# Tuning a minibinder against a Streptomyces lectin domain

How do you grip a site that is partly an extended stretch of chain and partly a folded surface? Exposed backbone needs hydrogen-bond partners, while scattered aliphatic and aromatic side chains need nonpolar cover that also accommodates their charged neighbours. That is the problem posed by our target, a ricin-type beta-trefoil lectin domain protein from Streptomyces.

The structures and binding effects here are all model predictions, so experiments might show something different.

Target sequence: MKTFSRTTTVVATGATALAFGVTLLGPAEPASADSLIWRIQSVTTGKCLQWNGLNKNVTLAKCAKKYSQYWGAEGTQVANLENILGGYCLDAPKTREKPPVGRGCYAAGAIMMNDKRLNHKTYMAGRLSYFKVVNGKVICGKRPKSLKTMTWKLIP

Starting minibinder, 93 residues: MIKRVTLIVQRPDGTLAYLKVRPEDVLQADDDPDVYKVIVSRDDHRELIPPGEPEERNANILFDGDEVVPLNVRIEKVEPSGDDVNLYASVVR

Folding the sequences together gives this model.
């Protein structure tokens, strides 16, 4: 019978599966790059989206491994894990050119993300706006001329 | 030192279920560091994996101590154990 002991240490899951050329097309196992939760990093600034509380602006902050910077897909919404009871989501405001806001998920709108795989570039859009970086700050508004400023990456 | 653990389980519709788990209820197989046993109550099990649904689930075990360490796993086996349920999960690579 297999025996189990208390977990006392956990190695960070940043280990990359070294994919050698597979001569058989076996199951395409997602590497540790597929995760249910992730931090959302701005490509232009290298900073991560940070929850700052209910009805507070979501901001860009130095990436850190803390609950306020972890998010996950919740259907068509993006949930924040600061309070593990759930129910807090990223919301693009109805007024353009304003920062995104943390809301209860029942009140937050849908967020489109075209790619939810770790370490892949993605775009994020609310109903009438794109998530973009303007002067080092995250803003929801009109599509920018440079797509780089509206490009995000999901990291572990 | 691990201070708290969160189990995050993906539902078939793509939404997420969350459960606080005591660190002492997350155990690692002695002969396989990629295999974990997570002990949950029967009520919590029913909330995470309702009766009649497939038991296999994509999940994350989120270890919180000095920093958050997310671990990608797949729940592959469920085993009743008295008033509790053992969830067996393997690291996804």
């Amino acid at each position: 019978m297999k025996t189990f002991s208390r977990t006392t240490t956990v190695v960070a899951t940043g280990a990359t599966a070294l994919a050698f050329g597979v001569t058989l097309l076996g199951p395409a196992e997602p590497a540790s790059a597929d995760s249910l939760i992730w931090r959302i990093q701005s490509v232009t600034t290298g900073k991560c989206l940070q929850w700052n509380g209910l009805n507070k602006n979501v901001t860009l902050a130095k990436c850190a491994k803390k609950y306020s910077q972890y998010w996950g897909a919740e259907g068509t919404q993006v949930a924040n894990l600061e309070n593990i009871l759930g129910g807090y989501c990223l919301d693009a405001p109805k007024t353009r050119e304003k920062p995104p806001v943390g809301r209860g998920c029942y009140a937050a709108g849908a967020i489109m993300m075209n790619d939810k795989r770790l370490n892949h570039k993605t775009y994020m859009a609310g109903r009438l706006s794109y998530f973009k970086v303007v002067n080092g700050k995250v803003i929801c508004g009109k599509r920018p001329k440079s797509l780089k400023t509206m490009t995000w990456k999901l990291i572990p | 030192m691990i201070k708290r653990v969160t189990l995050i389980v993906q539902r078939p519709d793509g939404t997420l279920a969350y459960l606080k788990v005591r660190p002492e209820d997350v155990l690692q197989a002695d002969d396989d560091p990629d295999v974990y046993k997570v002990i949950v109550s029967r009520d919590d099990h029913r909330e995470l994996i309702p009766p009649g649904e497939p038991e296999e689930r994509n999940a994350n075990i989120l270890f919180d101590g000095d920093e958050v360490v997310p671990l990608n796993v797949r729940i592959e086996k469920v085993e009743p154990s008295g008033d509790d349920v053992n969830l067996y999960a393997s690291v996804v690579r």

Mutations are always in the binder. Each mutant is made from, and compared with, the template, meaning the best design so far.

## 1. A29M+A59P

Q: What's the predicted effect of A29M+A59P on binding?

A: Negative, and strongly so. In the template, binder A29 on strand 3 rests against target K2 and F4, while binder A59 on strand 5 grazes target L36. The mutant cannot be placed reliably on the target. Methionine may crowd its site, or proline may distort its strand, but the pair does not separate these possibilities.

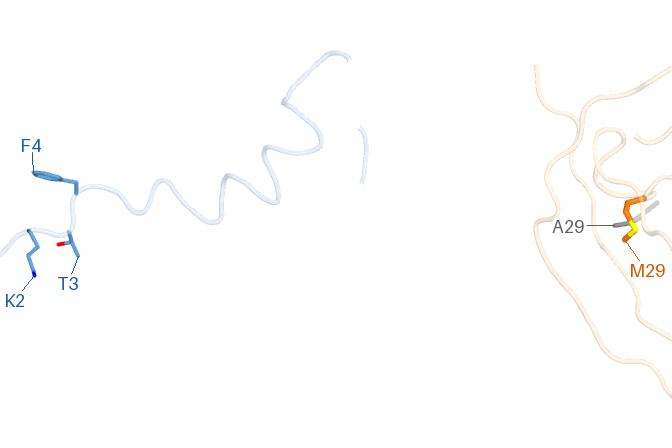
A29M beside target K2, T3 and F4, with the old side chain gray, the new one orange and target residues blue. Throughout, dashed lines are the polar contacts of just the one model drawn; only those that persist from model to model count as bonds in the text.

## 2. T15Y+D64W

Q: Would you estimate that T15Y+D64W improves, impairs or maintains binding?

A: It likely impairs binding, the model says. On binder strand 2, Y15 keeps threonine's contact with target E74 and reaches target G75. On strand 5, W64 lies against target Y67, as aspartate did. However, binder R4 leaves target Y67, and binder L16 loses its backbone hydrogen bond to target E74, so the added bulk may unsettle neighbouring contacts.

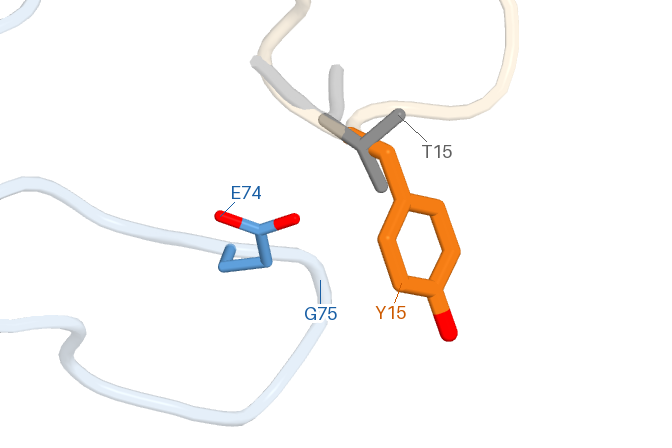
T15Y with target E74 and G75.

## 3. T15Q+V92L

Q: Does T15Q+V92L favour or disfavour binding to the target?

A: It is predicted to do neither. Binder Q15 meets target E74 as threonine did, and binder loop position 92 has no stable partner before or after. Binder G14 gains a backbone hydrogen bond to target G75, and binder L16 settles against target E74, without a clear benefit.

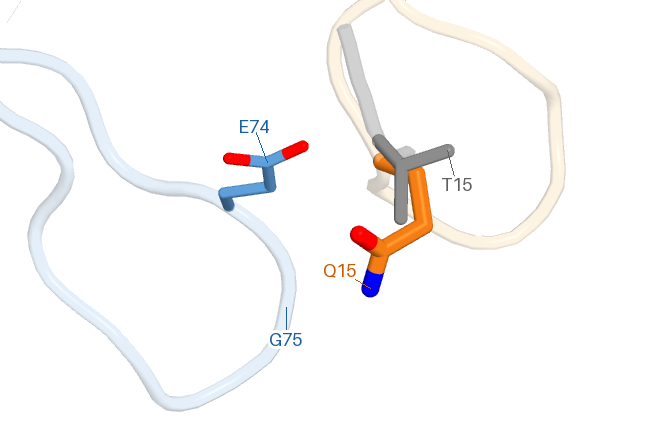
T15Q with target E74 and G75.

## 4. E24L

Q: How would you characterise the impact of E24L on the bound state?

A: Its modelled stability is essentially unaltered. In a binder loop, E24 only brushes target R6, whereas leucine packs against it. Meanwhile binder L16 loses its backbone bond to target E74, and binder K20 leaves target I84. The gain and losses plausibly cancel.

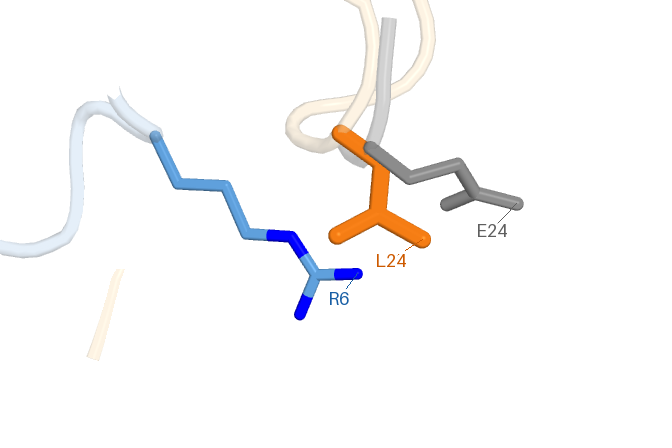
E24L with target R6.

## 5. R4Q+L71Q

Q: Would R4Q+L71Q make the binder better?

A: Probably not; predicted binding looks unchanged. On strand 1, glutamine reduces arginine's contact with target Y67 to a graze, and on strand 6, position 71 loses a faint touch on target T13. The binder shifts, and its D64 replaces its T6 as a hydrogen-bond partner of target Y67. The starting design remains the template.

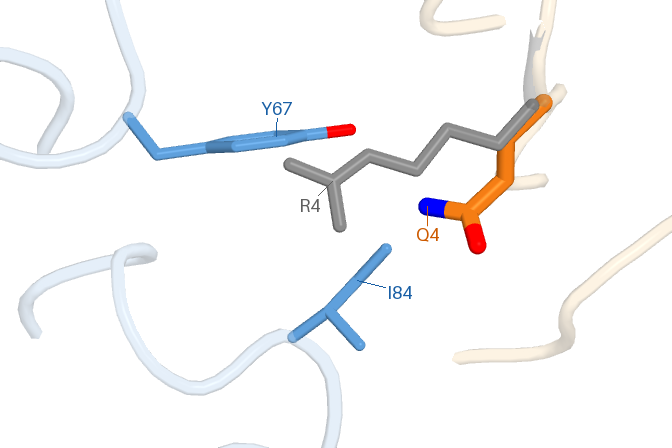
R4Q with target Y67 and I84.

## 6. A59G

Q: What's the predicted effect of A59G on binding?

A: Positive. Alanine and glycine alike only skim target L36, so direct contact does not explain it. Elsewhere, binder G14 bonds to the backbone of target G75, binder N60 meets target I37, and binder E67 forms a salt bridge with target K65. Some contacts with target Y67 and L36 fade. Removing a methyl group may let strand 5 settle differently. A59G joins the template.

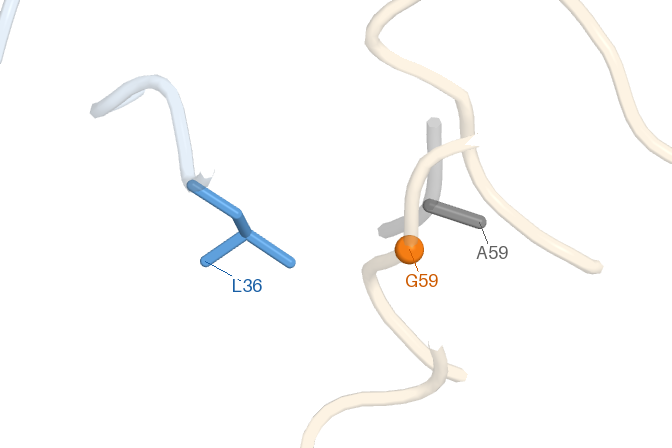
A59G with target L36.

## 7. K37A

Q: Do you expect K37A to improve, impair or maintain binding?

A: It is expected to impair it. Binder position 37, on strand 4, touches target F4 as either lysine or alanine. Lysine's long hydrocarbon stem probably covers the ring better than a methyl group can. Binder R4 and T6 regain their contacts with target Y67, but that does not compensate.

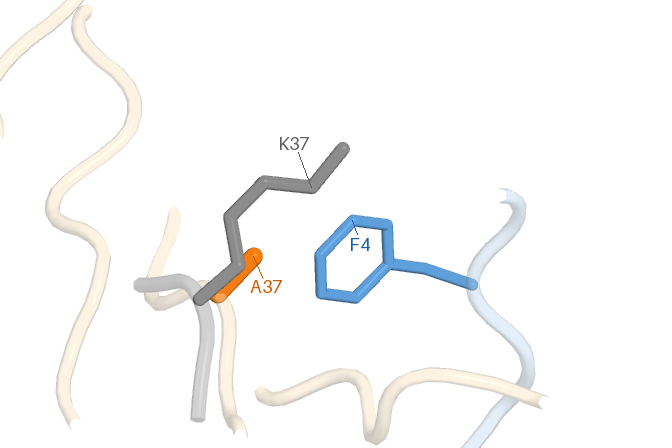
K37A with target F4.

## 8. L62E+V92I

Q: Is binding favoured or disfavoured by L62E+V92I?

A: It is heavily disfavoured in the prediction, which finds no dependable bound arrangement. Binder L62 on strand 5 had leaned on target Y67, while binder V92 hardly reached target A33. Placing a carboxylate in a nonpolar patch is the likelier cause, since a charge is costly to strip of water, although neither mutation is tested alone.

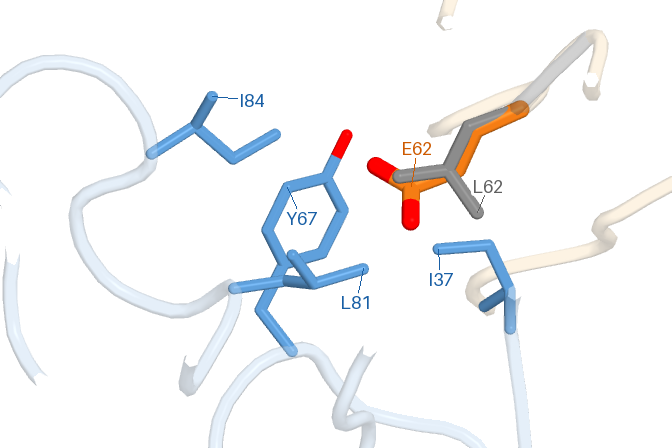
L62E laid onto the template's pose, with target I37, Y67, L81 and I84.

## 9. R4W+D64E

Q: What impact does R4W+D64E have on the bound state?

A: The modelled bound state is destabilised. Binder E64 stays against target Y67 and adds a hydrogen bond to it, but binder W4 lacks even arginine's slight touch on that ring. Binder T6 also leaves target I84, binder Q28 loses a backbone bond to target T7, and the salt bridge to target K65 breaks. A new hydrogen bond does not guarantee a better interface.

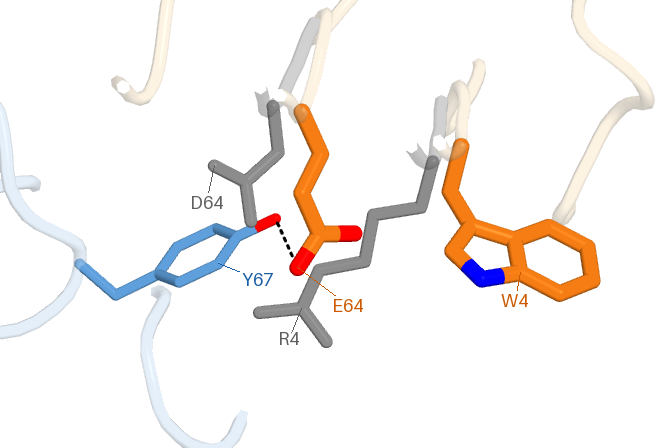
R4W+D64E with target Y67.

## 10. Q10R+P70L

Q: Would Q10R+P70L give a better binder?

A: Probably not; it looks worse in the model. Both positions keep their partners: R10 on binder strand 1 meets target L36, and L70 on binder strand 6 meets target I37 and Y70. Yet the contacts with target G75, I37 and K65 that arrived with A59G disappear, and older ones return. The larger side chains may undo that earlier adjustment.

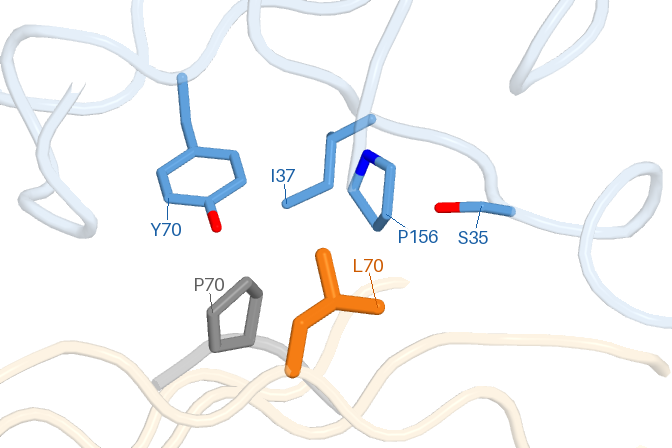
P70L with target S35, I37, Y70 and P156.

## 11. T6F+D64E

Q: Which word describes the predicted effect of T6F+D64E on binding?

A: Positive. On binder strand 1, F6 keeps threonine's contact with target I84 and presumably offers it more nonpolar surface. Binder E64, longer than aspartate, again hydrogen-bonds to target Y67. The gain comes despite losses that include the salt bridge to target K65. D64E also appeared in the poorer mutant 9, but neither mutation is isolated, so credit belongs to the pair. Both join A59G in the template.

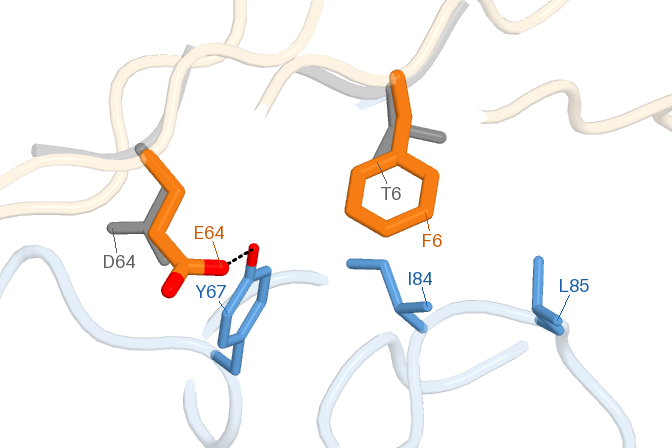
T6F+D64E with target Y67, I84 and L85.

## 12. Y18H+D31E

Q: Is Y18H+D31E likely to improve, impair or maintain binding?

A: It likely impairs binding, according to the model. Binder Y18 on strand 2 spans target L81 and L85, whereas the smaller histidine keeps only L85. Binder loop residue D31 pairs with target K2, and glutamate loses that salt bridge despite its identical charge. Binder F6 also slips off target I84. Either mutation could be responsible.

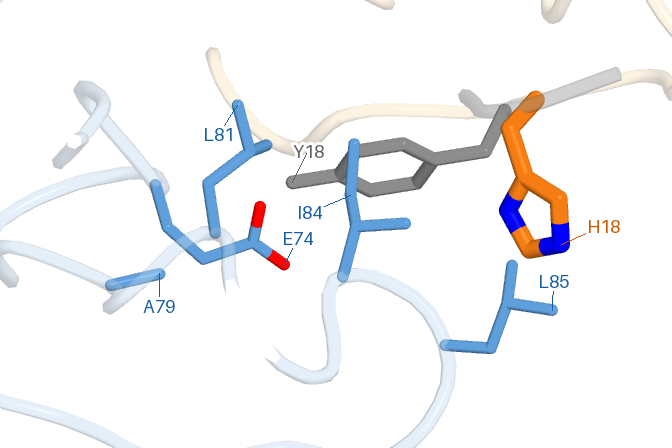
Y18H with target E74, A79, L81, I84 and L85.

## 13. T15W

Q: Does T15W favour or disfavour binding?

A: It sharply disfavours predicted binding. In this template, binder T15 only grazes target E74 and G75. Tryptophan packs against target E74, as does neighbouring binder L16, so the contacts do not explain the drop. Together with mutants 2 and 3, the result suggests that this position tolerates a flexible polar side chain better than a large ring.

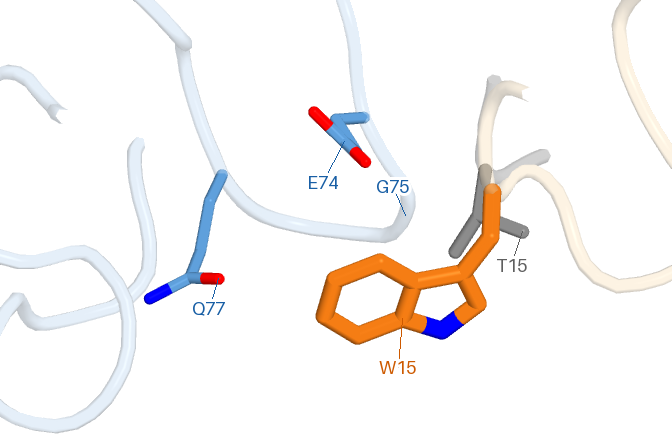
T15W with target E74, G75 and Q77.

## 14. D30P

Q: How would you describe the bound state after D30P?

A: It is predicted to be severely destabilised, and no trustworthy placement emerges. Binder D30, in the loop after strand 3, pairs its backbone with target T3, hydrogen-bonds to target T3 and S5, and rests on target F4. Proline has neither a backbone NH nor a carboxylate, so it probably cannot sustain this network.

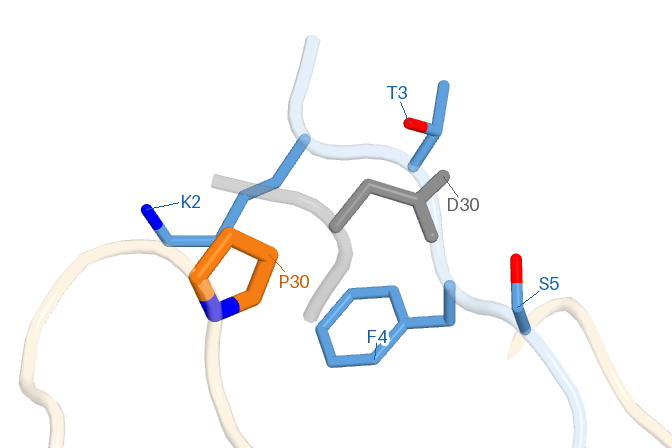
D30P laid onto the template's pose, with target K2, T3, F4 and S5.

## 15. L16H+F63Q

Q: Would L16H+F63Q make the binder better?

A: Probably not; it looks far worse, with no convincing complex predicted. Binder L16 on strand 2 had nestled against target L36 and A73, and binder F63 on strand 5 against target T7 and V10. Both mutations make hydrophobic positions polar, which may loosen separate parts of the interface at once.

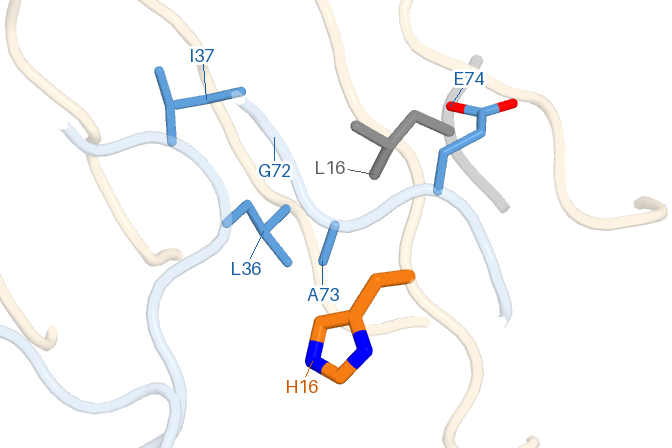
L16H laid onto the template's pose, with target L36, I37, G72, A73 and E74.

## 16. L16H

Q: What's the predicted effect of L16H alone?

A: Negative, by a wide margin. Binder H16 retains the contact with target L36 and the backbone bond to target E74, and even hydrogen-bonds to the backbone of target A73. Binder Y18, however, leaves target L81. Partly burying a polar ring may cost more than the new bond repays. L16H is thus damaging by itself, while the effect of F63Q alone remains unknown.

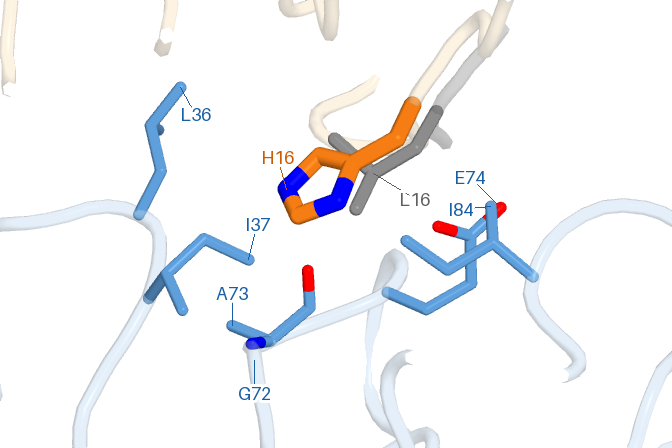
L16H with target L36, A73, E74 and their neighbours.

## 17. E67K+R93K

Q: What is your estimate for E67K+R93K: improved, impaired or maintained binding?

A: Greatly impaired, the model predicts. Both binder positions lie in loops. E67 had packed against target K65, which lysine scarcely reaches, and position 93 loses a marginal touch on target S32. Repulsion between binder K67 and target K65 is a reasonable explanation, though a contribution from R93K cannot be excluded.

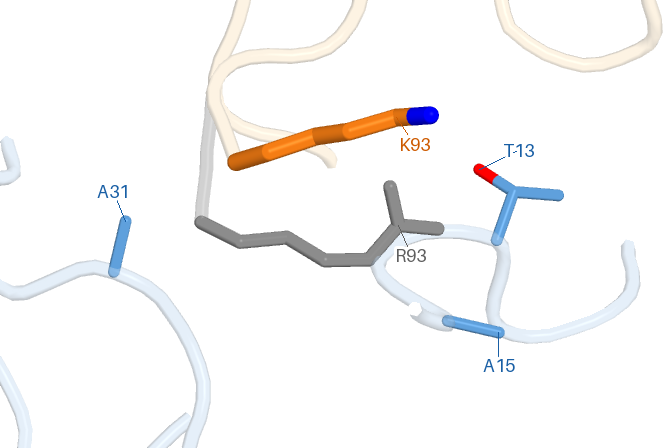
R93K with target T13, A15 and A31.

## 18. F6Y

Q: How would you characterise the impact of F6Y on the bound state?

A: Its computed stability is about the same. Binder Y6 lies against target I84 as phenylalanine did, while binder Y18 loses touch with target L81. The added hydroxyl appears to be tolerated without helping, so the template keeps F6.

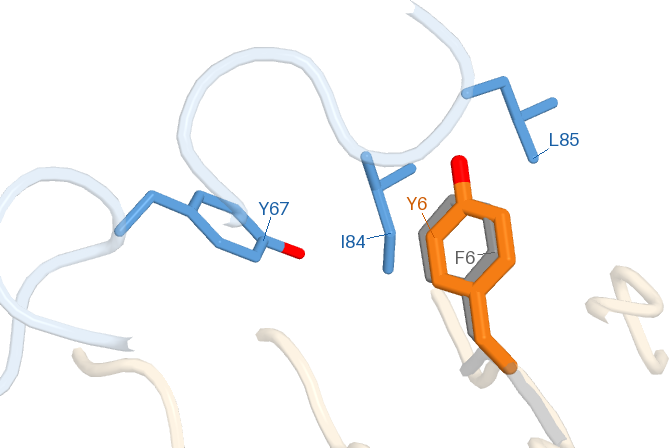
F6Y with target Y67, I84 and L85.

## What this target wants from a binder

The best design is mutant 11, which carries T6F+A59G+D64E. It is predicted to bind far better than the starting design, with a confidently modelled interface.

Final sequence: MIKRVFLIVQRPDGTLAYLKVRPEDVLQADDDPDVYKVIVSRDDHRELIPPGEPEERNGNILFEGDEVVPLNVRIEKVEPSGDDVNLYASVVR

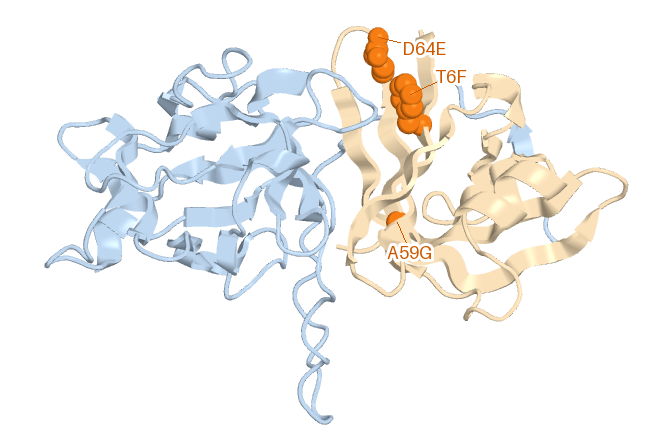
The whole final complex, with the target pale blue, the binder pale orange and side chains that differ from the start as orange spheres.

Along the target's N-terminal stretch, the predictions favour backbone pairing of binder V26, Q28 and D30 with target T7, S5 and T3. They also favour the long side chain of binder K37 against target F4, and the best design retains binder D31 opposite target K2.

On the folded surface, they favour hydrophobic cover, most clearly binder L16 against target L36 and A73. Paired mutations give weaker support for binder Y18, L62 and P70, and for binder F63 against target T7 and V10. They also support an aromatic ring at binder position 6 against target I84, combined with binder E64 bonded to target Y67. Glycine suits binder position 59, and an acidic residue appears to suit binder position 67, beside target K65.

In the binder, the predictions argue against proline at 30, histidine at 16, alanine at 37 and large rings at 15. With less certainty, they also discourage a negative charge at 62 and a positive one at 67.